The surface this antibody Fv covers is a run of helices and connecting loops on an HTH cro/C1-type domain-containing protein from Acidobacteriota. It offers amide and hydroxyl side chains for hydrogen bonding, a tyrosine and several aliphatic residues for packing, and a scattering of positive charges.

Target sequence: MTDKVKELRKSKGLTQKEFADILGININTVAQAESYRQNYTIKLLRKISEKFNVPMRWFFDEPGDLDDTGVYKILDRFDYKKKTKVKEIVERLDKAEIDDIDVIIQLLDKLTRK

Starting binder: VH: QVQLQESGPGLVKPSETLSLTCTVSGGSISIDDDYWGWIRQPPGKGLEWIGSILPEETTNYNPSLKSRVTISVDTSKNQFSLKMNSMTAADTAVYYCARQAGPPSKPSEEDKDDNSDYWGQGTLVTVSS VL: QSALTQPPSVSGAPGQRVAISCTGSSANFDETNSVHWYQQLPRTAPKLLIYGNSNRASGVPDRFSGSQSGTSASLVITGLQPEDEADYFCQSNDNSNDSRVFGTGTKVTVL

A model of the two together, with the target as the first chain:
Amino acid sequence: MTDKVKELRKSKGLTQKEFADILGININTVAQAESYRQNYTIKLLRKISEKFNVPMRWFFDEPGDLDDTGVYKILDRFDYKKKTKVKEIVERLDKAEIDDIDVIIQLLDKLTRK
Amino acid sequence: QVQLQESGPGLVKPSETLSLTCTVSGGSISIDDDYWGWIRQPPGKGLEWIGSILPEETTNYNPSLKSRVTISVDTSKNQFSLKMNSMTAADTAVYYCARQAGPPSKPSEEDKDDNSDYWGQGTLVTVSS
Amino acid sequence: QSALTQPPSVSGAPGQRVAISCTGSSANFDETNSVHWYQQLPRTAPKLLIYGNSNRASGVPDRFSGSQSGTSASLVITGLQPEDEADYFCQSNDNSNDSRVFGTGTKVTVL
């Protein structure tokens, strides 16, 4: 099982010291939790969730969660109207060629970023 | 299997610098998820953490000792070291080097319990004239 | 730094249950820290026994268990065996500084 907290820390380019300082905790608490993998208390995970705006469930997601089950978890976050539109998009993507899907991904990247 | 062995002088004069080396065998010190540390135990007393290093990231020291302690790594020799300045009689202790358990080698349940620390056998350092 | 407080000794007959307490302040036990336990057999290096409050390290028998609640942690040994005679140390962190803090140690005697 991957260490989601360590993954988050490294993705932000943070040292353990910087990560601990942001959370307001002892650096050894971070070090020991990473050393013993998954030795994170619920309160520590809540602090990380709040400071880094990551939902608590993300810490427990598996690497394969972006297959069928991962898509359904993302869809559960959307309200009904948005789920309906996403479902329509997926139905149309089922008929699209891979190269055309790549173009759509590039367009979405532009629309969701500047 | 990972093994650690401390080496260095067993006798240090007051005010001088202690220099200890931990040689790691059966594994590599350059794995970025492993913590390497020094702990001491005065005879007949409890344990005191001195400091730890994660190679390429950070070094953490006991705040009460930080002003006179340096921990360093030599990955080419598969060693890490402790230097402690200004030794006094109160620093007489058994000094241990240690490696905390690293991440599991694979996600299977057969490997999920590979969370043991590895400690050296310890070396007595006496501070005396 | 204040050491975590442990009873100096506990004893039990083979097969019995013993418990070792480890108490500290809210700076040690603020629910972000975990408590770890080490066993030290005579004239040997300490060995990690319990990590993350309740997880047994590799090779540690089921008769060892740990728990934490409030400002106290507990190590319980059931089915006490003669080879369990050792010193036991708890370890946590002090959130008022960057130190690791060990308990004062408990000698378990098997009668």

All structures and binding outcomes here come from computation, not measurement. Residues are numbered sequentially along each chain, not by an antibody scheme, and the binder's are marked heavy or light. Each variant is made from, and compared with, the baseline: the best design so far.

## Variant 1: heavy D33E

Heavy D33, in CDR-H1, forms a salt bridge with target K6. The binder with D33E is predicted to match the baseline, which stays in place. The longer glutamate finds no steady contact, suggesting that this salt bridge contributes little.

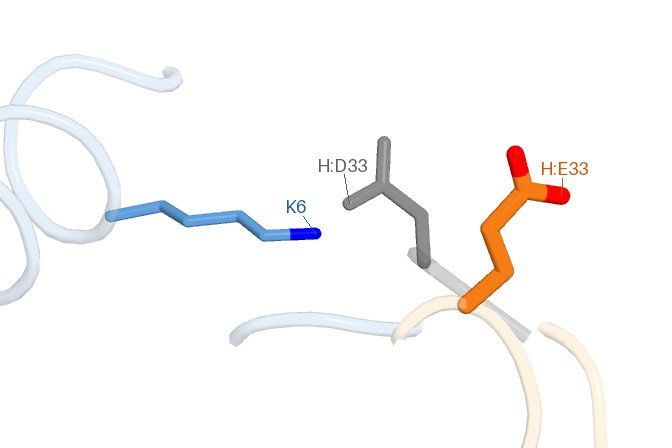
Heavy D33E beside target K6, with the old side chain gray, the new one orange and the target blue. Throughout, dashed lines are the polar contacts of just the one model drawn; the description keeps to bonds found in a majority of the models.

## Variant 2: heavy D117S, light N33S/S34E/G52L

Light N33 hydrogen-bonds to target T29. The other three only graze the target: heavy D117 at Y36, light S34 at N39 and T41, and light G52 at N39. In this model, the four mutations appear to leave the binder far worse at binding, and they are discarded. No reliable pose emerges, so contacts cannot explain the loss.

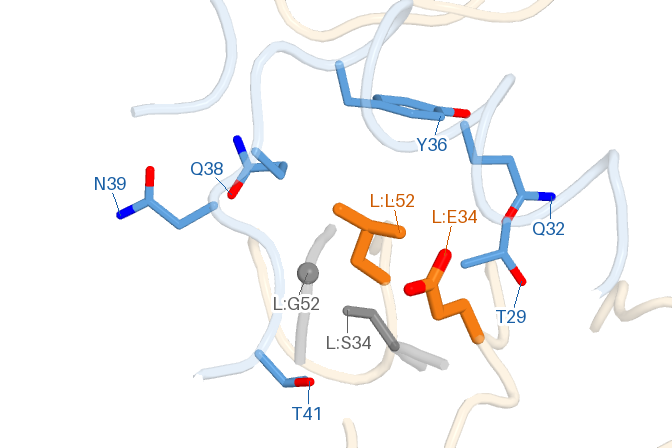
Light S34E/G52L with target T29, Q32, Y36, Q38, N39 and T41.

## Variant 3: light S99G

Light S99, in CDR-L3, hydrogen-bonds through its backbone to target N26. After S99G, the binder is expected to bind tighter, and it becomes the baseline. Glycine keeps the same bond. Having no side chain, it may relieve crowding or let the loop adopt its bound shape with less strain.

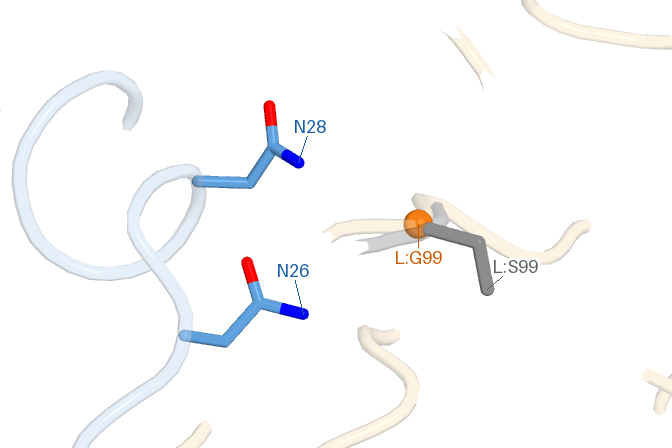
Light S99G with target N26 and N28.

## Variant 4: light N33Q

The amide of light N33, in CDR-L1, hydrogen-bonds to target T29. Relative to the baseline, N33Q makes an equivalent binder in the prediction and is not kept. Glutamine preserves the bond and also packs against that threonine, while heavy D33 and L54 gain packing on target K6 and Q16, respectively. These extra contacts apparently add little.

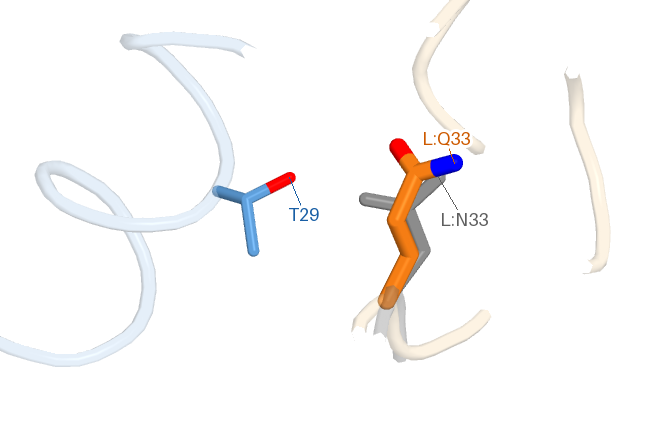
Light N33Q with target T29.

## Variant 5: light G99A

Light G99 holds target N26 through its backbone. What G99A produces is weaker predicted binding, so glycine stays. The backbone bond survives, although heavy Q100 loses its hydrogen bond to target S35. Since both alanine and serine trail glycine, even a small side chain seems to burden this part of the loop.

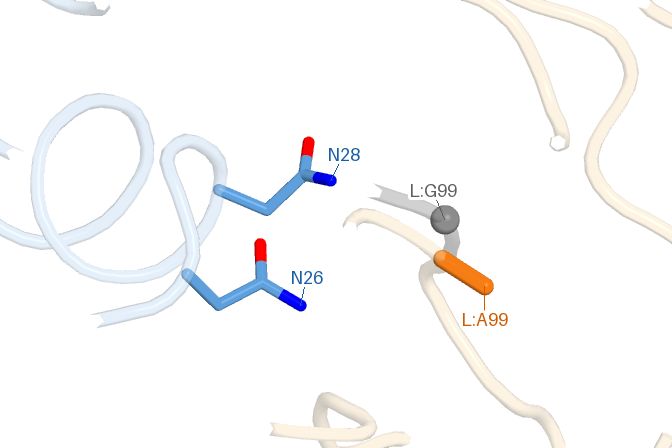
Light G99A with target N26 and N28.

## Variant 6: heavy T58S

Heavy T58, in CDR-H2, brushes target Q16 and I27. The binder with T58S is computed to match the baseline, and threonine is retained. Serine brushes only target Q16, so the missing methyl group seems unimportant. The bond from heavy Q100 to target S35 disappears here too, making it a poor explanation for the previous result.

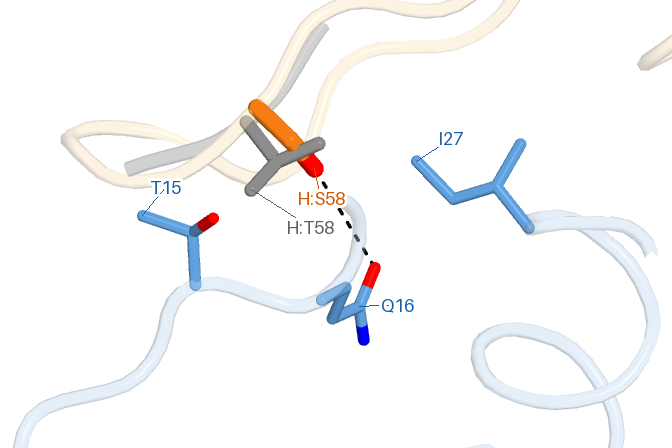
Heavy T58S with target T15, Q16 and I27.

## Variant 7: light T32W

Light T32, in CDR-L1, rests against the target helix bearing K43, L44 and K47. In this model, T32W appears to leave the binder worse at binding, and it is dropped. Tryptophan packs against target I25 and L44 but gives up both lysines. Light D30 loses its backbone bond to target K43, and heavy Q100 its bond to target S35. The bulky indole probably unseats the loop from the helix.

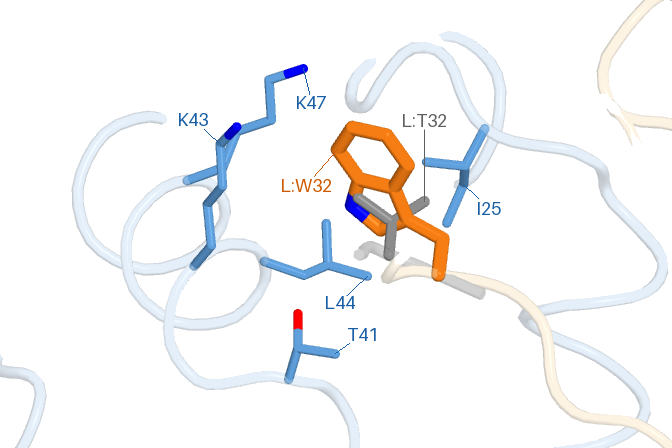
Light T32W with target I25, T41, K43, L44 and K47.

## Variant 8: light R100M

Light R100, in CDR-L3, hydrogen-bonds to target N28 and lies against both it and target Q32. After R100M, the binder is predicted to bind tighter, giving a new baseline. Methionine keeps only the packing on target N28. Heavy Y35 switches its hydrogen bond from target Q16 to N28, and heavy Q100 releases target S35. A neutral side chain may avoid the cost of burying a positive charge against a lysine-rich target.

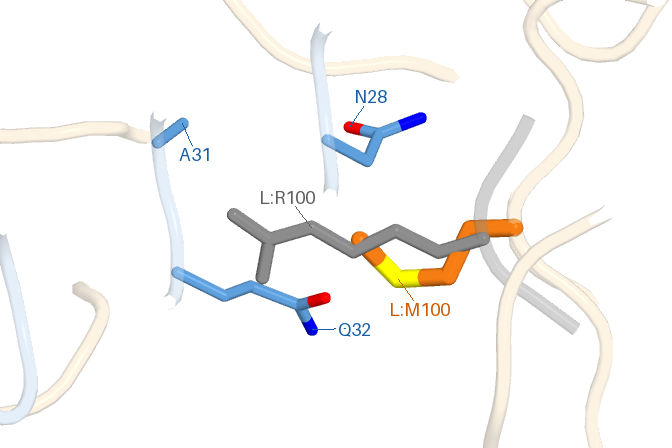
Light R100M with target N28, A31 and Q32.

## Variant 9: heavy D114Y

Heavy D114, in CDR-H3, just reaches target R37. Relative to the baseline, D114Y makes a poorer binder in the prediction and is set aside. Tyrosine makes no lasting contact. The aspartate may supply an attraction to the arginine, since opposite charges interact even without close packing.

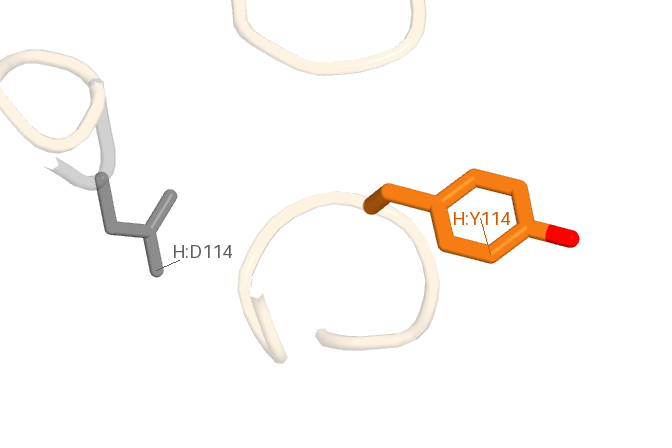
Heavy D114Y, with the old binder overlaid on the new pose and no target residue near enough to draw.

## Variant 10: heavy P103Q

Heavy P103, also in CDR-H3, packs against target R37. What P103Q produces is essentially unaltered computed binding, and the baseline stands. Glutamine leans on the same arginine, so this contact does not seem to need proline's rigid ring.

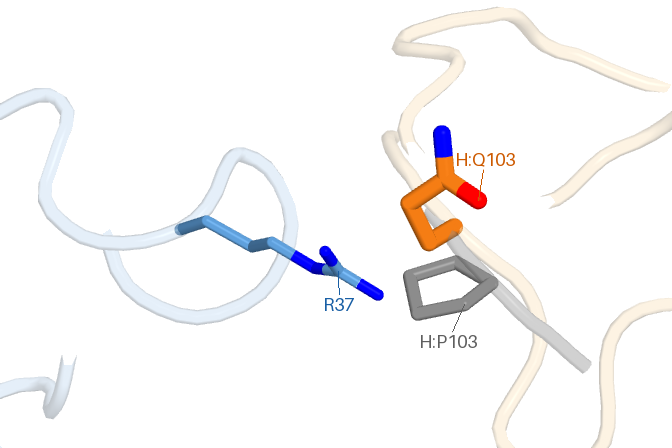
Heavy P103Q with target R37, the old binder overlaid on the new pose.

## Variant 11: heavy T58L/G102S, light T32S/G99I

Heavy T58 now skims target K17 and I27, and heavy G102 skims target S35. Light T32 packs against target K43, L44 and K47, while the light G99 backbone bonds to target N26. The binder with these four mutations is predicted to underperform the baseline, and none is kept.

Heavy L58 has no steady contact, whereas heavy S102 bonds to the backbone of target S35 and packs against target Y36. Light I99 keeps its backbone bond, but light S32 retains only target L44. Hydrogen bonds from light D30 to target K43 and from light Y38 to target Y36 are lost. Replacing light G99 and thinning the helix contact are both plausible causes, though neither is isolated here.

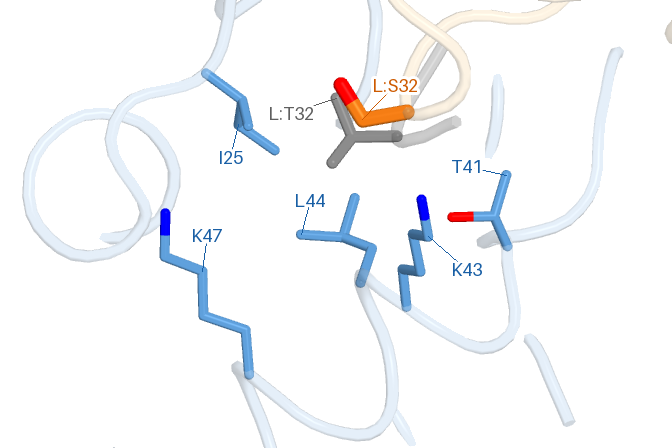
Light T32S with target I25, T41, K43, L44 and K47.

## Variant 12: heavy Y35H/A101G/D111Y, light E31D

Heavy Y35, in CDR-H1, bonds to target N28 and packs against target A31. In CDR-H3, heavy A101 rests on target Y36, and heavy D111 has no steady partner. Light E31, in CDR-L1, bonds through its backbone to target T41 and packs against target K43. After these four mutations, the binder is expected to bind tighter, and all enter the baseline.

Heavy H35 gives up the hydrogen bond but stays on target A31, where heavy L54 joins it. Heavy G101 only grazes target S35 and Y36, heavy Y111 grazes target R37, and light D31 repeats the glutamate's contacts. Smaller side chains may let the surfaces settle together, but no single mutation can be credited.

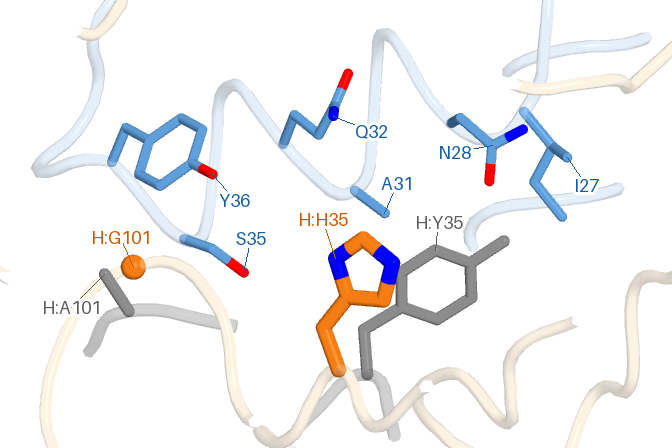
Heavy Y35H/A101G with target I27, N28, A31, Q32, S35 and Y36.

## Variant 13: heavy N60I/G102I, light N53S/N93S

Heavy N60, in CDR-H2, hydrogen-bonds to target N28. Light N93, in CDR-L3, packs against target N26 and N28 and bonds to target T29 and Q32. Heavy G102 and light N53 lack steady contacts. Relative to the baseline, the four mutations are predicted to make a far poorer binder, and they are discarded.

Heavy I60 packs against target N28 without bonding. Light S93 bonds to target N28 and Q32 but abandons target N26 and T29, and light S53 remains out of contact. Heavy I102 gains contacts with target S35, Y36 and R37, and light D30 and D31 form salt bridges with target K43, while packing on target A31 and K43 is lost. Disturbing the two interface asparagines may outweigh the gains, although the effects cannot be separated.

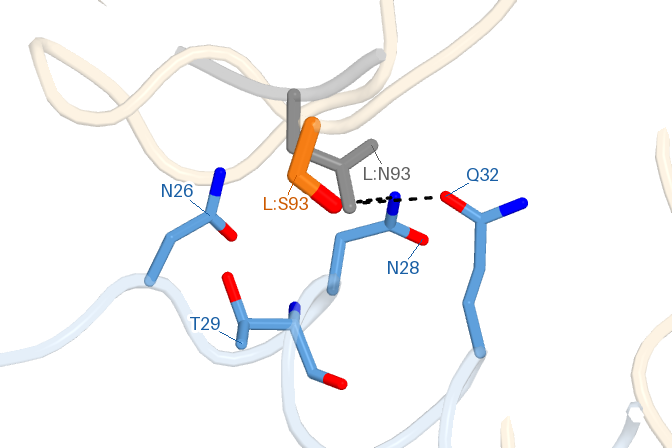
Light N93S with target N26, N28, T29 and Q32, the old binder overlaid on the new pose.

## Variant 14: light N33S

Light N33 still hydrogen-bonds to target T29. What N33S produces is about the same modelled binding, and asparagine stays. Serine has no steady contact, and light T32 slips off target K43. The hydrogen bond thus appears dispensable, and this mutation alone is unlikely to explain variant 2.

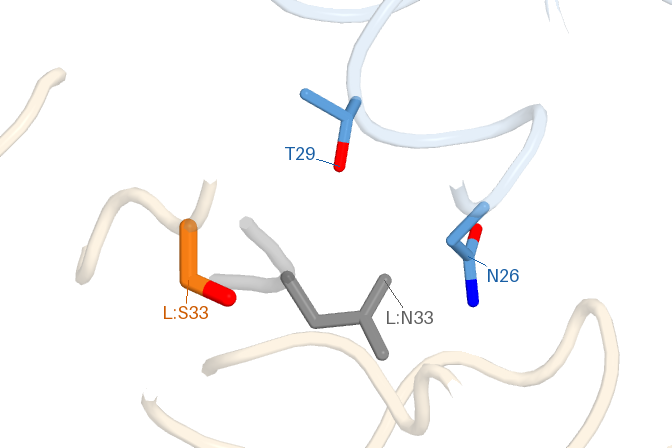
Light N33S with target N26 and T29.

## Variant 15: heavy G101R

Heavy G101 lightly touches target S35 and Y36. The binder with G101R is predicted to underperform the baseline, so glycine remains. Arginine grazes only target S35, while light S34 gains a bond to target Q38. A long, charged side chain without a partner probably fits poorly where alanine and glycine are accommodated.

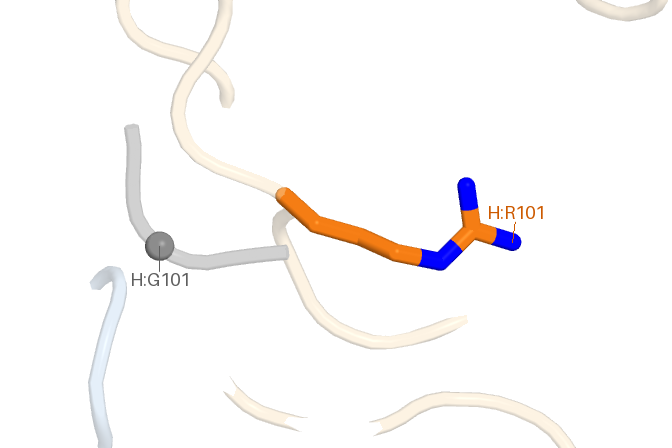
Heavy G101R, with the old binder overlaid on the new pose and no target residue near enough to draw.

## The resulting design

The best design is variant 12, carrying heavy Y35H/A101G/D111Y and light E31D/S99G/R100M. It is predicted to bind far better than the starting binder, with moderate confidence in the modelled interface.

Final binder: VH: QVQLQESGPGLVKPSETLSLTCTVSGGSISIDDDHWGWIRQPPGKGLEWIGSILPEETTNYNPSLKSRVTISVDTSKNQFSLKMNSMTAADTAVYYCARQGGPPSKPSEEYKDDNSDYWGQGTLVTVSS VL: QSALTQPPSVSGAPGQRVAISCTGSSANFDDTNSVHWYQQLPRTAPKLLIYGNSNRASGVPDRFSGSQSGTSASLVITGLQPEDEADYFCQSNDNSNDGMVFGTGTKVTVL

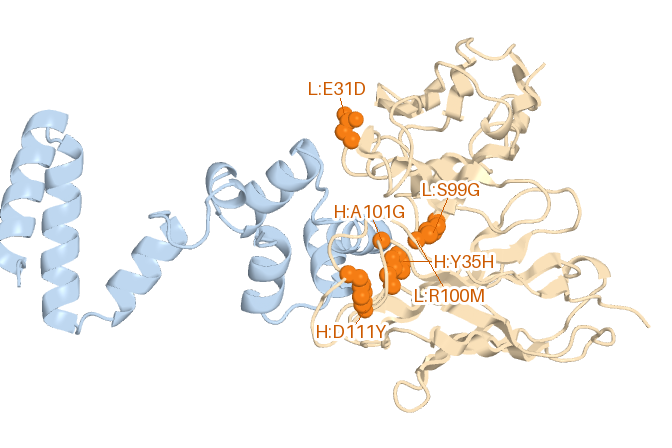
The whole final complex, with the target pale blue, the binder pale orange and the side chains that differ from the start as orange spheres.

The predictions favor an interface centered on CDR-L3, which holds target N26 and N28 largely through backbone hydrogen bonds, while light D98 pairs with target K17. They prefer glycine at light 99 and neutral methionine over arginine at light 100. On the weaker evidence of combined mutations, they also favor asparagines at light 93 and heavy 60, histidine at heavy 35 and a small residue at heavy 101.

Around this center, they favor a compact threonine at light 32 against the helix bearing target K43 and K47, and an aspartate at heavy 114 near target R37. Light H36, Y38, L48 and Y51 surround target Y36, though no variant tests them. Heavy 33, 58 and 103 and light 33 tolerate the single mutations tried. The changes to avoid are a side chain at light 99, bulk at light 32 or heavy 101, and trading the acid at heavy 114 for an aromatic ring.